Scientist: The target is a putative anti-sigma factor antagonist from Frankia, in a partial sequence.

Target sequence: MRGEIDLASVGALRSALFAAVRGGSPTVVVDLAEVDFLDALGLGALVAARTRARASGQRLVVIGARPLTYRLFALTNLAAPFDVRHH

Starting minibinder: QSKLQKLVLAFLDLMDQLANAPPEKYEKIAKKIVKTLKKIKKEIKKKEKESEDKKKVEELKAIFKMFTMQVEKLMKKIGLPPPTKTLKELKKF

Computed backbone of the complex, before any changes:
């Protein structure tokens, strides 16, 4: 459960994402419901995890993005690469 | 897959790389980041000329300015002198 993701906290996020990918599930679900804000480093960790997941035939899916986070995905055209869902 | 999407994905990947790279790789990755930011700015300017949704374009510009500020912040944190003039000019549309 995370409020803001920045340089100080992004390492923990990155480690958790990579561990989830190593778990091997066909779909890795990243729930952002408790995340107030992602900066470029947080987004970068998501991209790195997505790259690893795709190399193993897995999908990375983002759910629960709050309105401001969802708008960031939409404006940067990242909603499709991360299969961002609201319902 | 749009050109903007590809460039933003590349930029974010490079930011992750820089944050986790050994120091001998810093300058090479940082140069790629600046080059990618220039390409993103060019695509945003193209969308500004083509788009009927001025509010969406202004929001995209704000996100781009935030990205450039975060590049500068990361470079300072890891001890790499940021190209301050270049980054300042990138924020101007």
């Amino acid at each position: 459960m995370r409020g803001e993701i920045d340089l100080a906290s992004v390492g923990a996020l990155r480690s958790a994402l990579f561990a989830a990918v190593r778990g091997g599930s066909p779909t890795v679900v990243v729930d952002l419901a408790e995340v107030d804000f992602l900066d470029a480093l947080g987004l970068g960790a998501l991209v790195a995890a997505r790259t690893r997941a795709r190399a193993s035939g897995q999908r990375l899916v983002v759910i629960g993005a709050r309105p401001l986070t969802y708008r960031l995905f939409a404006l940067t055209n990242l909603a499709a690469p991360f299969d961002v869902r609201h319902h | 897959q749009s050109k903007l999407q590809k460039l933003v994905l590349a930029f974010l990947d490079l930011m992750d790389q820089l944050a986790n790279a050994p120091p001998e790789k810093y300058e090479k990755i940082a140069k790629k980041i600046v080059k990618t930011l220039k390409k993103i700015k060019k695509e945003i300017k193209k969308k500004e000329k083509e788009s009927e949704d001025k509010k969406k374009v202004e929001e995209l510009k704000a996100i781009f300015k935030m990205f450039t500020m975060q590049v500068e912040k990361l470079m300072k944190k890891i001890g790499l002198p940021p190209p301050t003039k270049t980054l300042k000019e990138l924020k101007k549309f």

Colleague: However plausible they look, the structures and binding effects here are all computed predictions, not measurements.

Scientist: The first step is Gln70Asn, in the binder's third helix. What happens?

Colleague: Predicted binding is improved. Asparagine is one methylene shorter than glutamine, yet it still lies against target Asp39 and Ala40 and hydrogen-bonds to the Ala40 backbone. Binder Phe11 and Met15 now reach Ala40 too, while binder Leu9 loses target Pro81. The shorter amide may let the surfaces settle closer around that small alanine. This becomes the working design.

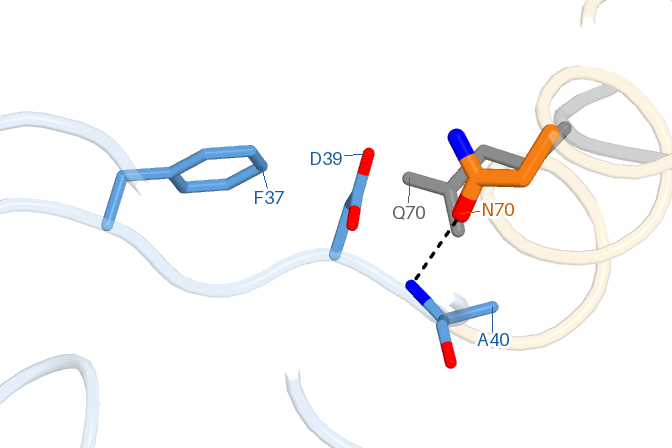
Gln70Asn, with the old side chain in gray, the new one in orange, and target Phe37, Asp39 and Ala40 in blue. The close-ups each come from a single predicted structure, whose polar contacts are dashed; the text follows the consensus of the predictions, so the two can differ.

Scientist: With Asn70 in place, what does Leu60Val do in the same helix?

Colleague: It leaves predicted binding essentially unchanged. Both side chains touch target Leu75, and binder Leu9 picks up target Val47. A smaller hydrophobic residue seems adequate here, but the working design keeps Leu60.

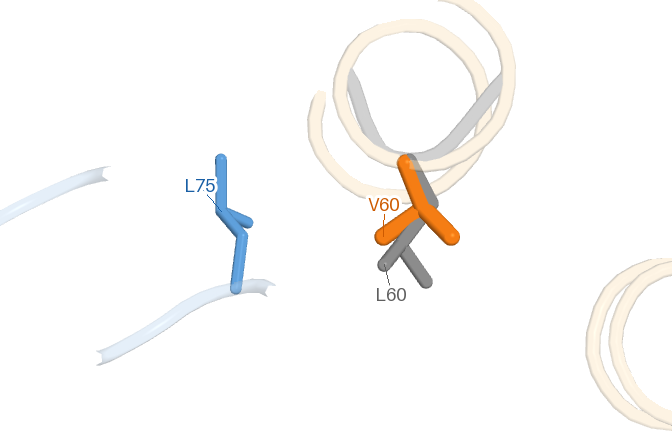
Leu60Val beside target Leu75.

Scientist: What about Asp16Trp, in the binder's first helix?

Colleague: Predicted binding is reduced. Aspartate forms a salt bridge with target Arg14 and sits against Gly44 and Ala48. Tryptophan touches all of those and spreads onto target Val10, Leu41 and Ala45, but cannot pair with the arginine's charge. Binder Met15 also loses target Leu41, and binder Asn20 loses Arg14. The wider coverage apparently fails to repay these losses, so Asp16 stays.

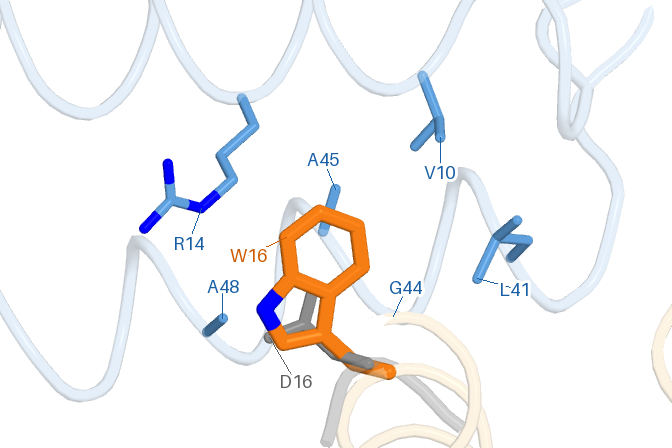
Asp16Trp among target Val10, Arg14, Leu41, Gly44, Ala45 and Ala48.

Scientist: How does Leu9Tyr fare, earlier in that helix?

Colleague: There is no real change in predicted binding. Leucine rests on target Leu78, whereas tyrosine meets target Val47 and hydrogen-bonds to Arg50. The new interactions may simply offset the lost one. The substitution is not carried forward.

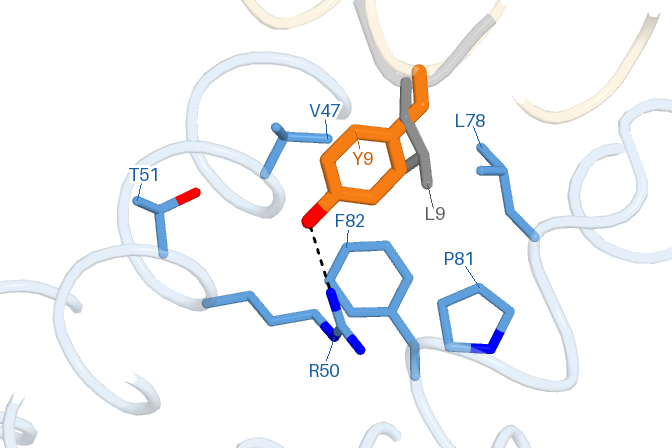
Leu9Tyr with nearby target residues, including Val47, Arg50 and Leu78.

Scientist: And Leu12His, also in the first helix?

Colleague: That reduces predicted binding sharply. Leucine occupies a nonpolar patch formed by target Ala40, Leu43 and Val47. Histidine reaches the same residues plus Gly44, but binder Phe11, Met15 and Phe67 all lose contact with Ala40. Burying a polar ring here is probably costly, and its shape may disturb the neighbouring side chains. The working design retains Leu12.

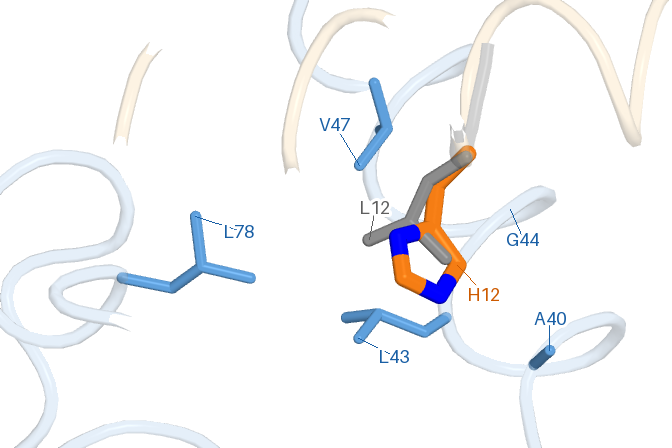
Leu12His with target Ala40, Leu43, Gly44, Val47 and Leu78.

Scientist: The next step is Glu59Ala, in the third helix. How does it compare?

Colleague: Predicted binding stays about level. Glutamate makes a salt bridge with target Arg71 and leans on Leu75, while alanine only grazes them. This charge pair seems to contribute little overall, perhaps because water competes well for both charges. Glu59 remains.

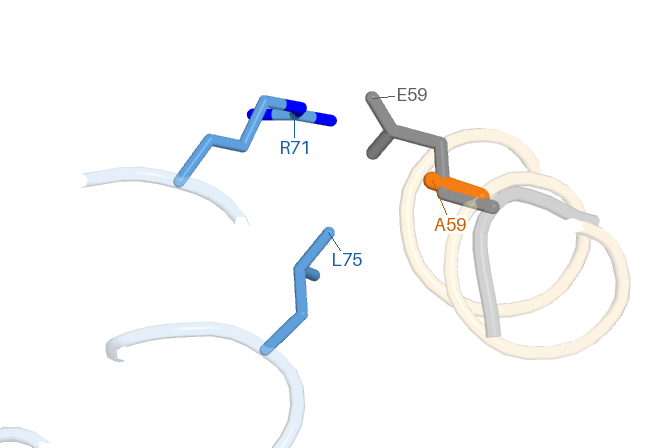
Glu59Ala next to target Arg71 and Leu75.

Scientist: What comes of Asp16Glu, in the first helix?

Colleague: A large reduction in predicted binding. Glutamate preserves the salt bridge with target Arg14 and the contacts with Gly44 and Ala48, so its own contacts do not explain the drop. Elsewhere, binder Met15 loses target Ala40 and binder Asn20 loses Arg14, though binder Leu9 gains target Val47. The extra methylene may be hard to accommodate so close to the target helix. The working design keeps aspartate.

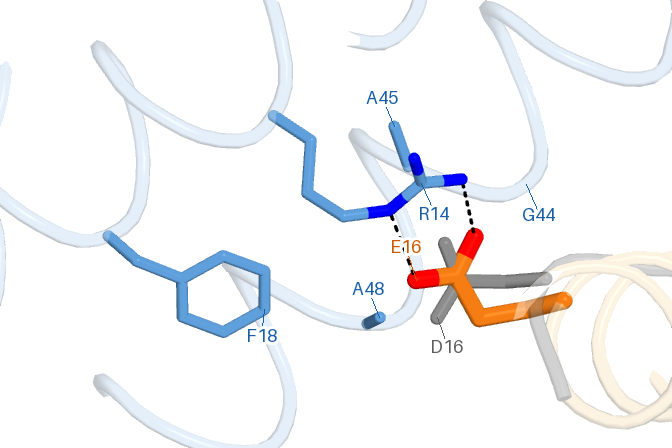
Asp16Glu with target Arg14, Phe18, Gly44, Ala45 and Ala48.

Scientist: What about Phe67Trp, in the third helix?

Colleague: This substitution improves predicted binding. Phenylalanine lies against target Ala40 and Leu43, and tryptophan holds on to both while extending to Thr76. Binder Leu60 loses target Leu75, but the larger ring plausibly fills the space between the target's helices more completely. The working design now carries Trp67 along with Asn70.

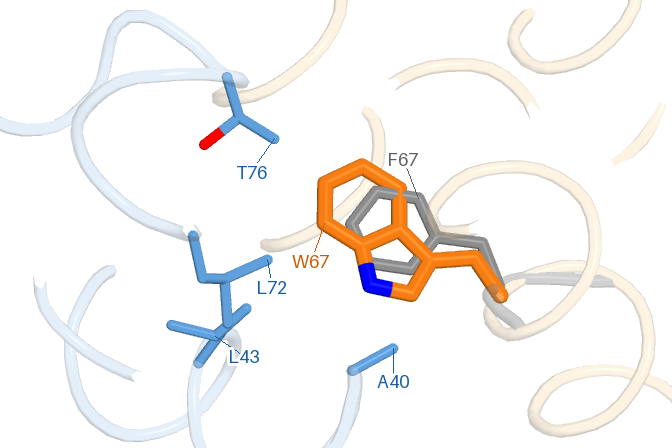
Phe67Trp among target Ala40, Leu43, Leu72 and Thr76.

Scientist: On that background, what does Thr84Leu do in the binder's fourth helix?

Colleague: Predicted binding is effectively unchanged. Neither threonine nor leucine makes a lasting contact with the target, so the added hydrophobic surface presumably has nothing there to engage. Thr84 stays.

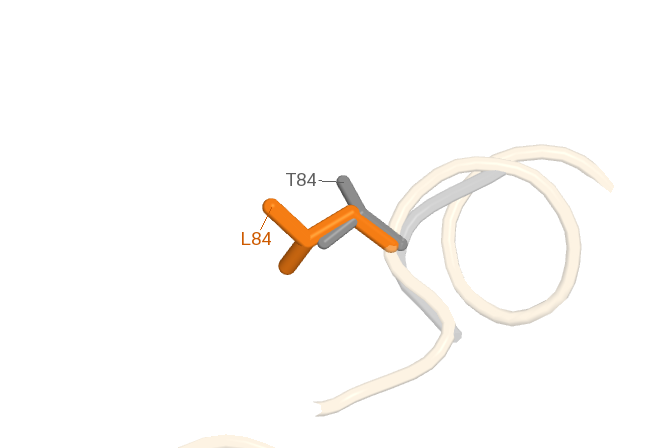
Thr84Leu, with no target residue near enough to be drawn.

Scientist: And Met66Arg, back in the third helix?

Colleague: It makes little difference to predicted binding. Methionine rests against target Phe37, and so does arginine. Arginine has a long hydrocarbon stem beneath its charged tip, which may stand in for methionine beside the ring. The working design continues with Met66.

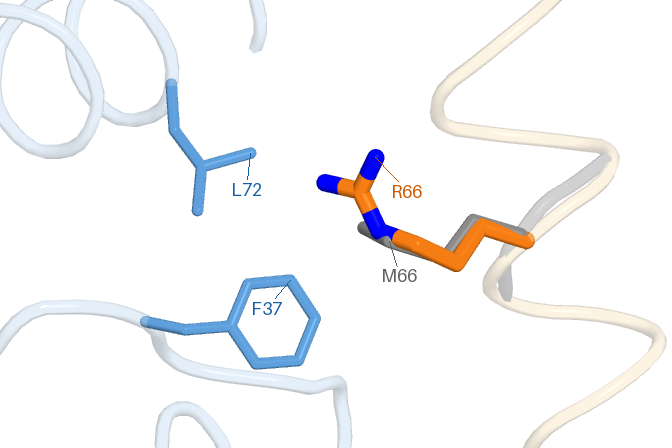
Met66Arg near target Phe37 and Leu72.

Scientist: How does Leu9Met turn out, in the first helix?

Colleague: Predicted binding is much the same. In the current working design, leucine touches target Val47 and Leu78. The longer, more flexible methionine adds target Arg50 and Pro81, yet that reach brings no evident benefit, and it is not adopted.

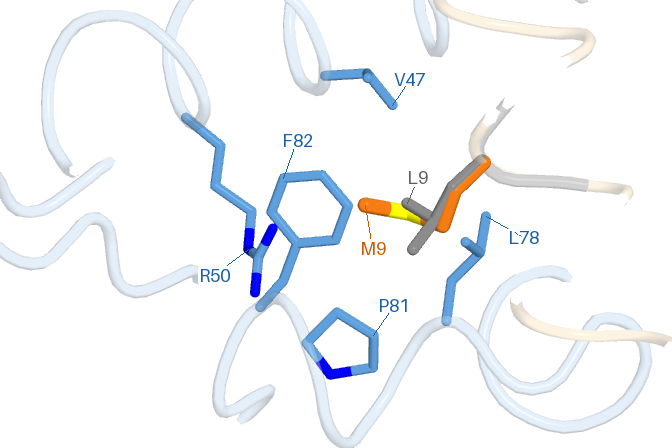
Leu9Met with target Val47, Arg50, Leu78, Pro81 and Phe82.

Scientist: What about Leu9Ile at the same position?

Colleague: Again, predicted binding holds steady. Isoleucine keeps target Leu78 and exchanges Val47 for Pro81. Taken with tyrosine and methionine, this suggests a tolerant position, where several sizeable, largely nonpolar side chains serve about equally. Leu9 remains.

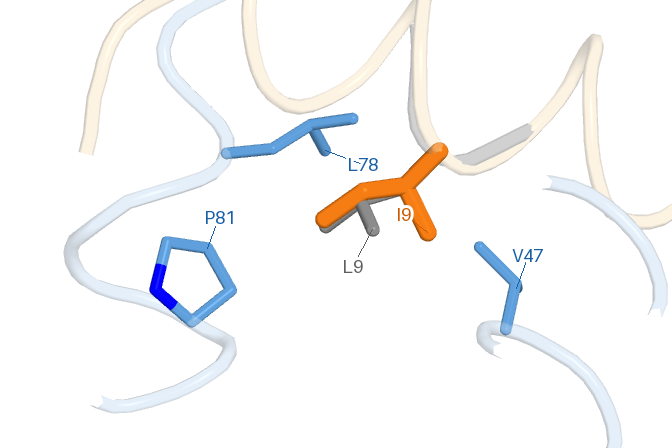
Leu9Ile beside target Val47, Leu78 and Pro81.

Scientist: The next step repeats Asp16Glu, now with Trp67 present. What is the result?

Colleague: Predicted binding is reduced, though less steeply than before. Like aspartate, glutamate pairs with target Arg14 and touches Gly44 and Ala48. Binder Asn20 loses its contact with Arg14 once more, which hints that the longer acid alters the local geometry. Matching the charge appears insufficient, and Asp16 is retained.

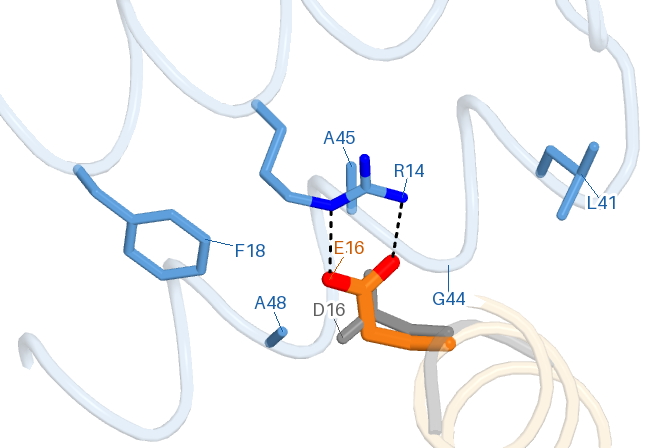
Asp16Glu with target Arg14, Phe18, Leu41, Gly44, Ala45 and Ala48.

Scientist: What does Lys73Leu do, in the third helix?

Colleague: It leaves predicted binding about where it is. Lysine reaches Leu7 in a target loop, whereas leucine finds no consistent partner on the target. That contact therefore looks dispensable, but with nothing gained, the working design keeps Lys73.

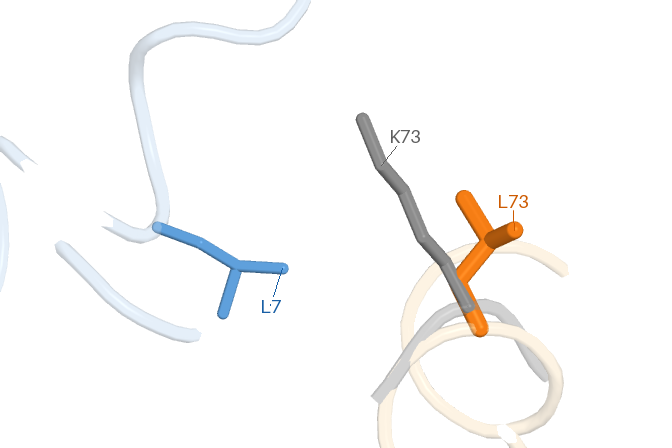
Lys73Leu near target Leu7.

Scientist: And Asp16Leu, in the first helix?

Colleague: Predicted binding is greatly reduced. Leucine touches only target Gly44, giving up Ala48 and the salt bridge with Arg14. Along the same binder helix, Gln5, Val8 and Leu12 lose target Pro81, Leu78 and Val47 respectively, although binder Leu60 regains target Leu75. Since tryptophan and glutamate also fall short, the site probably favors both a negative charge and a short side chain. Asp16 stays.

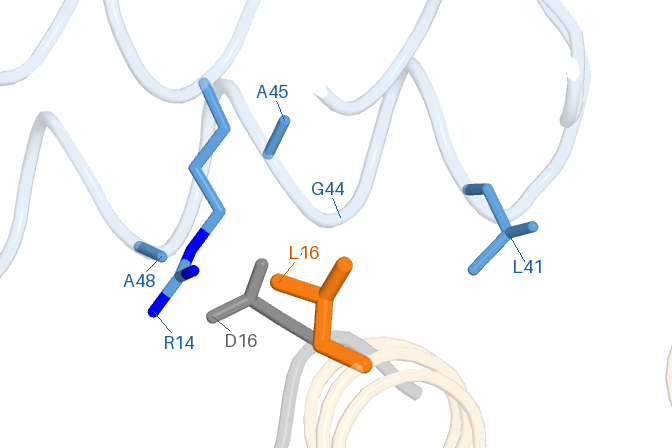
Asp16Leu with target Arg14, Leu41, Gly44, Ala45 and Ala48.

Scientist: How does Ile63Val compare, in the third helix?

Colleague: No appreciable shift appears in predicted binding. Isoleucine spans target Leu72, Leu75 and Thr76, while valine, one carbon smaller, reaches only Leu72. The contacts do not show why this loss is tolerated. The working design keeps Ile63.

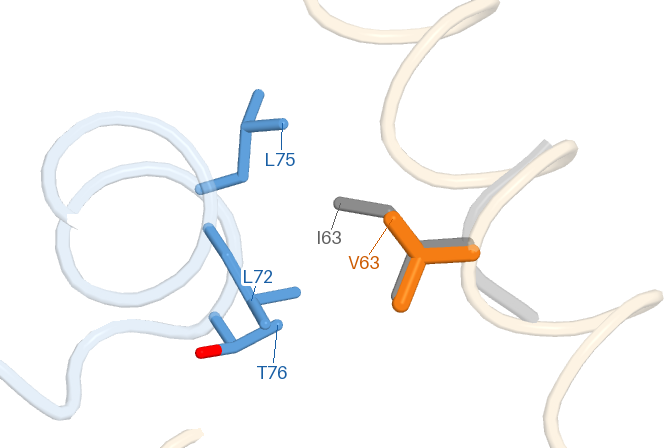
Ile63Val beside target Leu72, Leu75 and Thr76.

Scientist: What happens with Gln5Ile, near the start of the first helix?

Colleague: The substitution reduces predicted binding. Glutamine hydrogen-bonds to the backbone of target Asn77 and lies against that loop residue and Pro81. Isoleucine still touches Asn77, but its side chain cannot form the hydrogen bond and no longer reaches Pro81. Either loss could contribute, and Gln5 is kept.

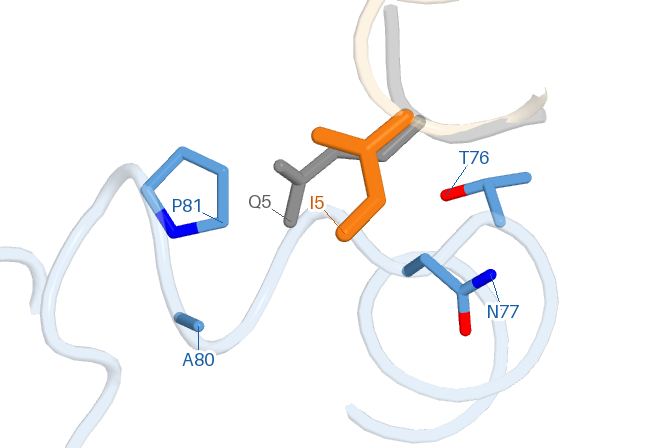
Gln5Ile with target Thr76, Asn77, Ala80 and Pro81.

Scientist: Which design comes out best overall?

Colleague: The one carrying Gln70Asn and Phe67Trp. Its predicted binding is greatly improved over the starting design, and its interface is modelled with confidence.

Final sequence: QSKLQKLVLAFLDLMDQLANAPPEKYEKIAKKIVKTLKKIKKEIKKKEKESEDKKKVEELKAIFKMWTMNVEKLMKKIGLPPPTKTLKELKKF

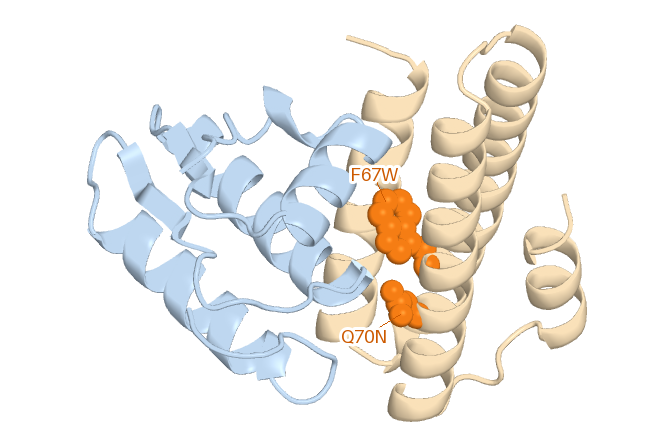
The whole final complex, with the target in pale blue, the binder in pale orange, and the substituted side chains Trp67 and Asn70 as orange spheres.

Scientist: So what does this target want from a binder?

Colleague: The predictions favor a hydrophobic centre, supplied by the binder's first and third helices, over target Ala40, Leu43 and Val47. At binder position 12, nonpolar leucine is strongly preferred to histidine. At 67, tryptophan is preferred to phenylalanine, probably because it also reaches target Thr76.

Around that centre, they favor polar side chains of particular lengths: binder Asn70 for the backbone of target Ala40, binder Gln5 for the backbone of target Asn77, and binder Asp16 for target Arg14. Binder positions 9, 59, 60, 63, 66, 73 and 84 tolerate the individual substitutions tried, without gaining from them.

The predictions argue against burying a polar ring at position 12, replacing the amide at 5 with a branched hydrocarbon, or making 16 longer or hydrophobic. Touching more of the target is not enough in these models, where the size and chemistry of a side chain appear to matter more than its reach.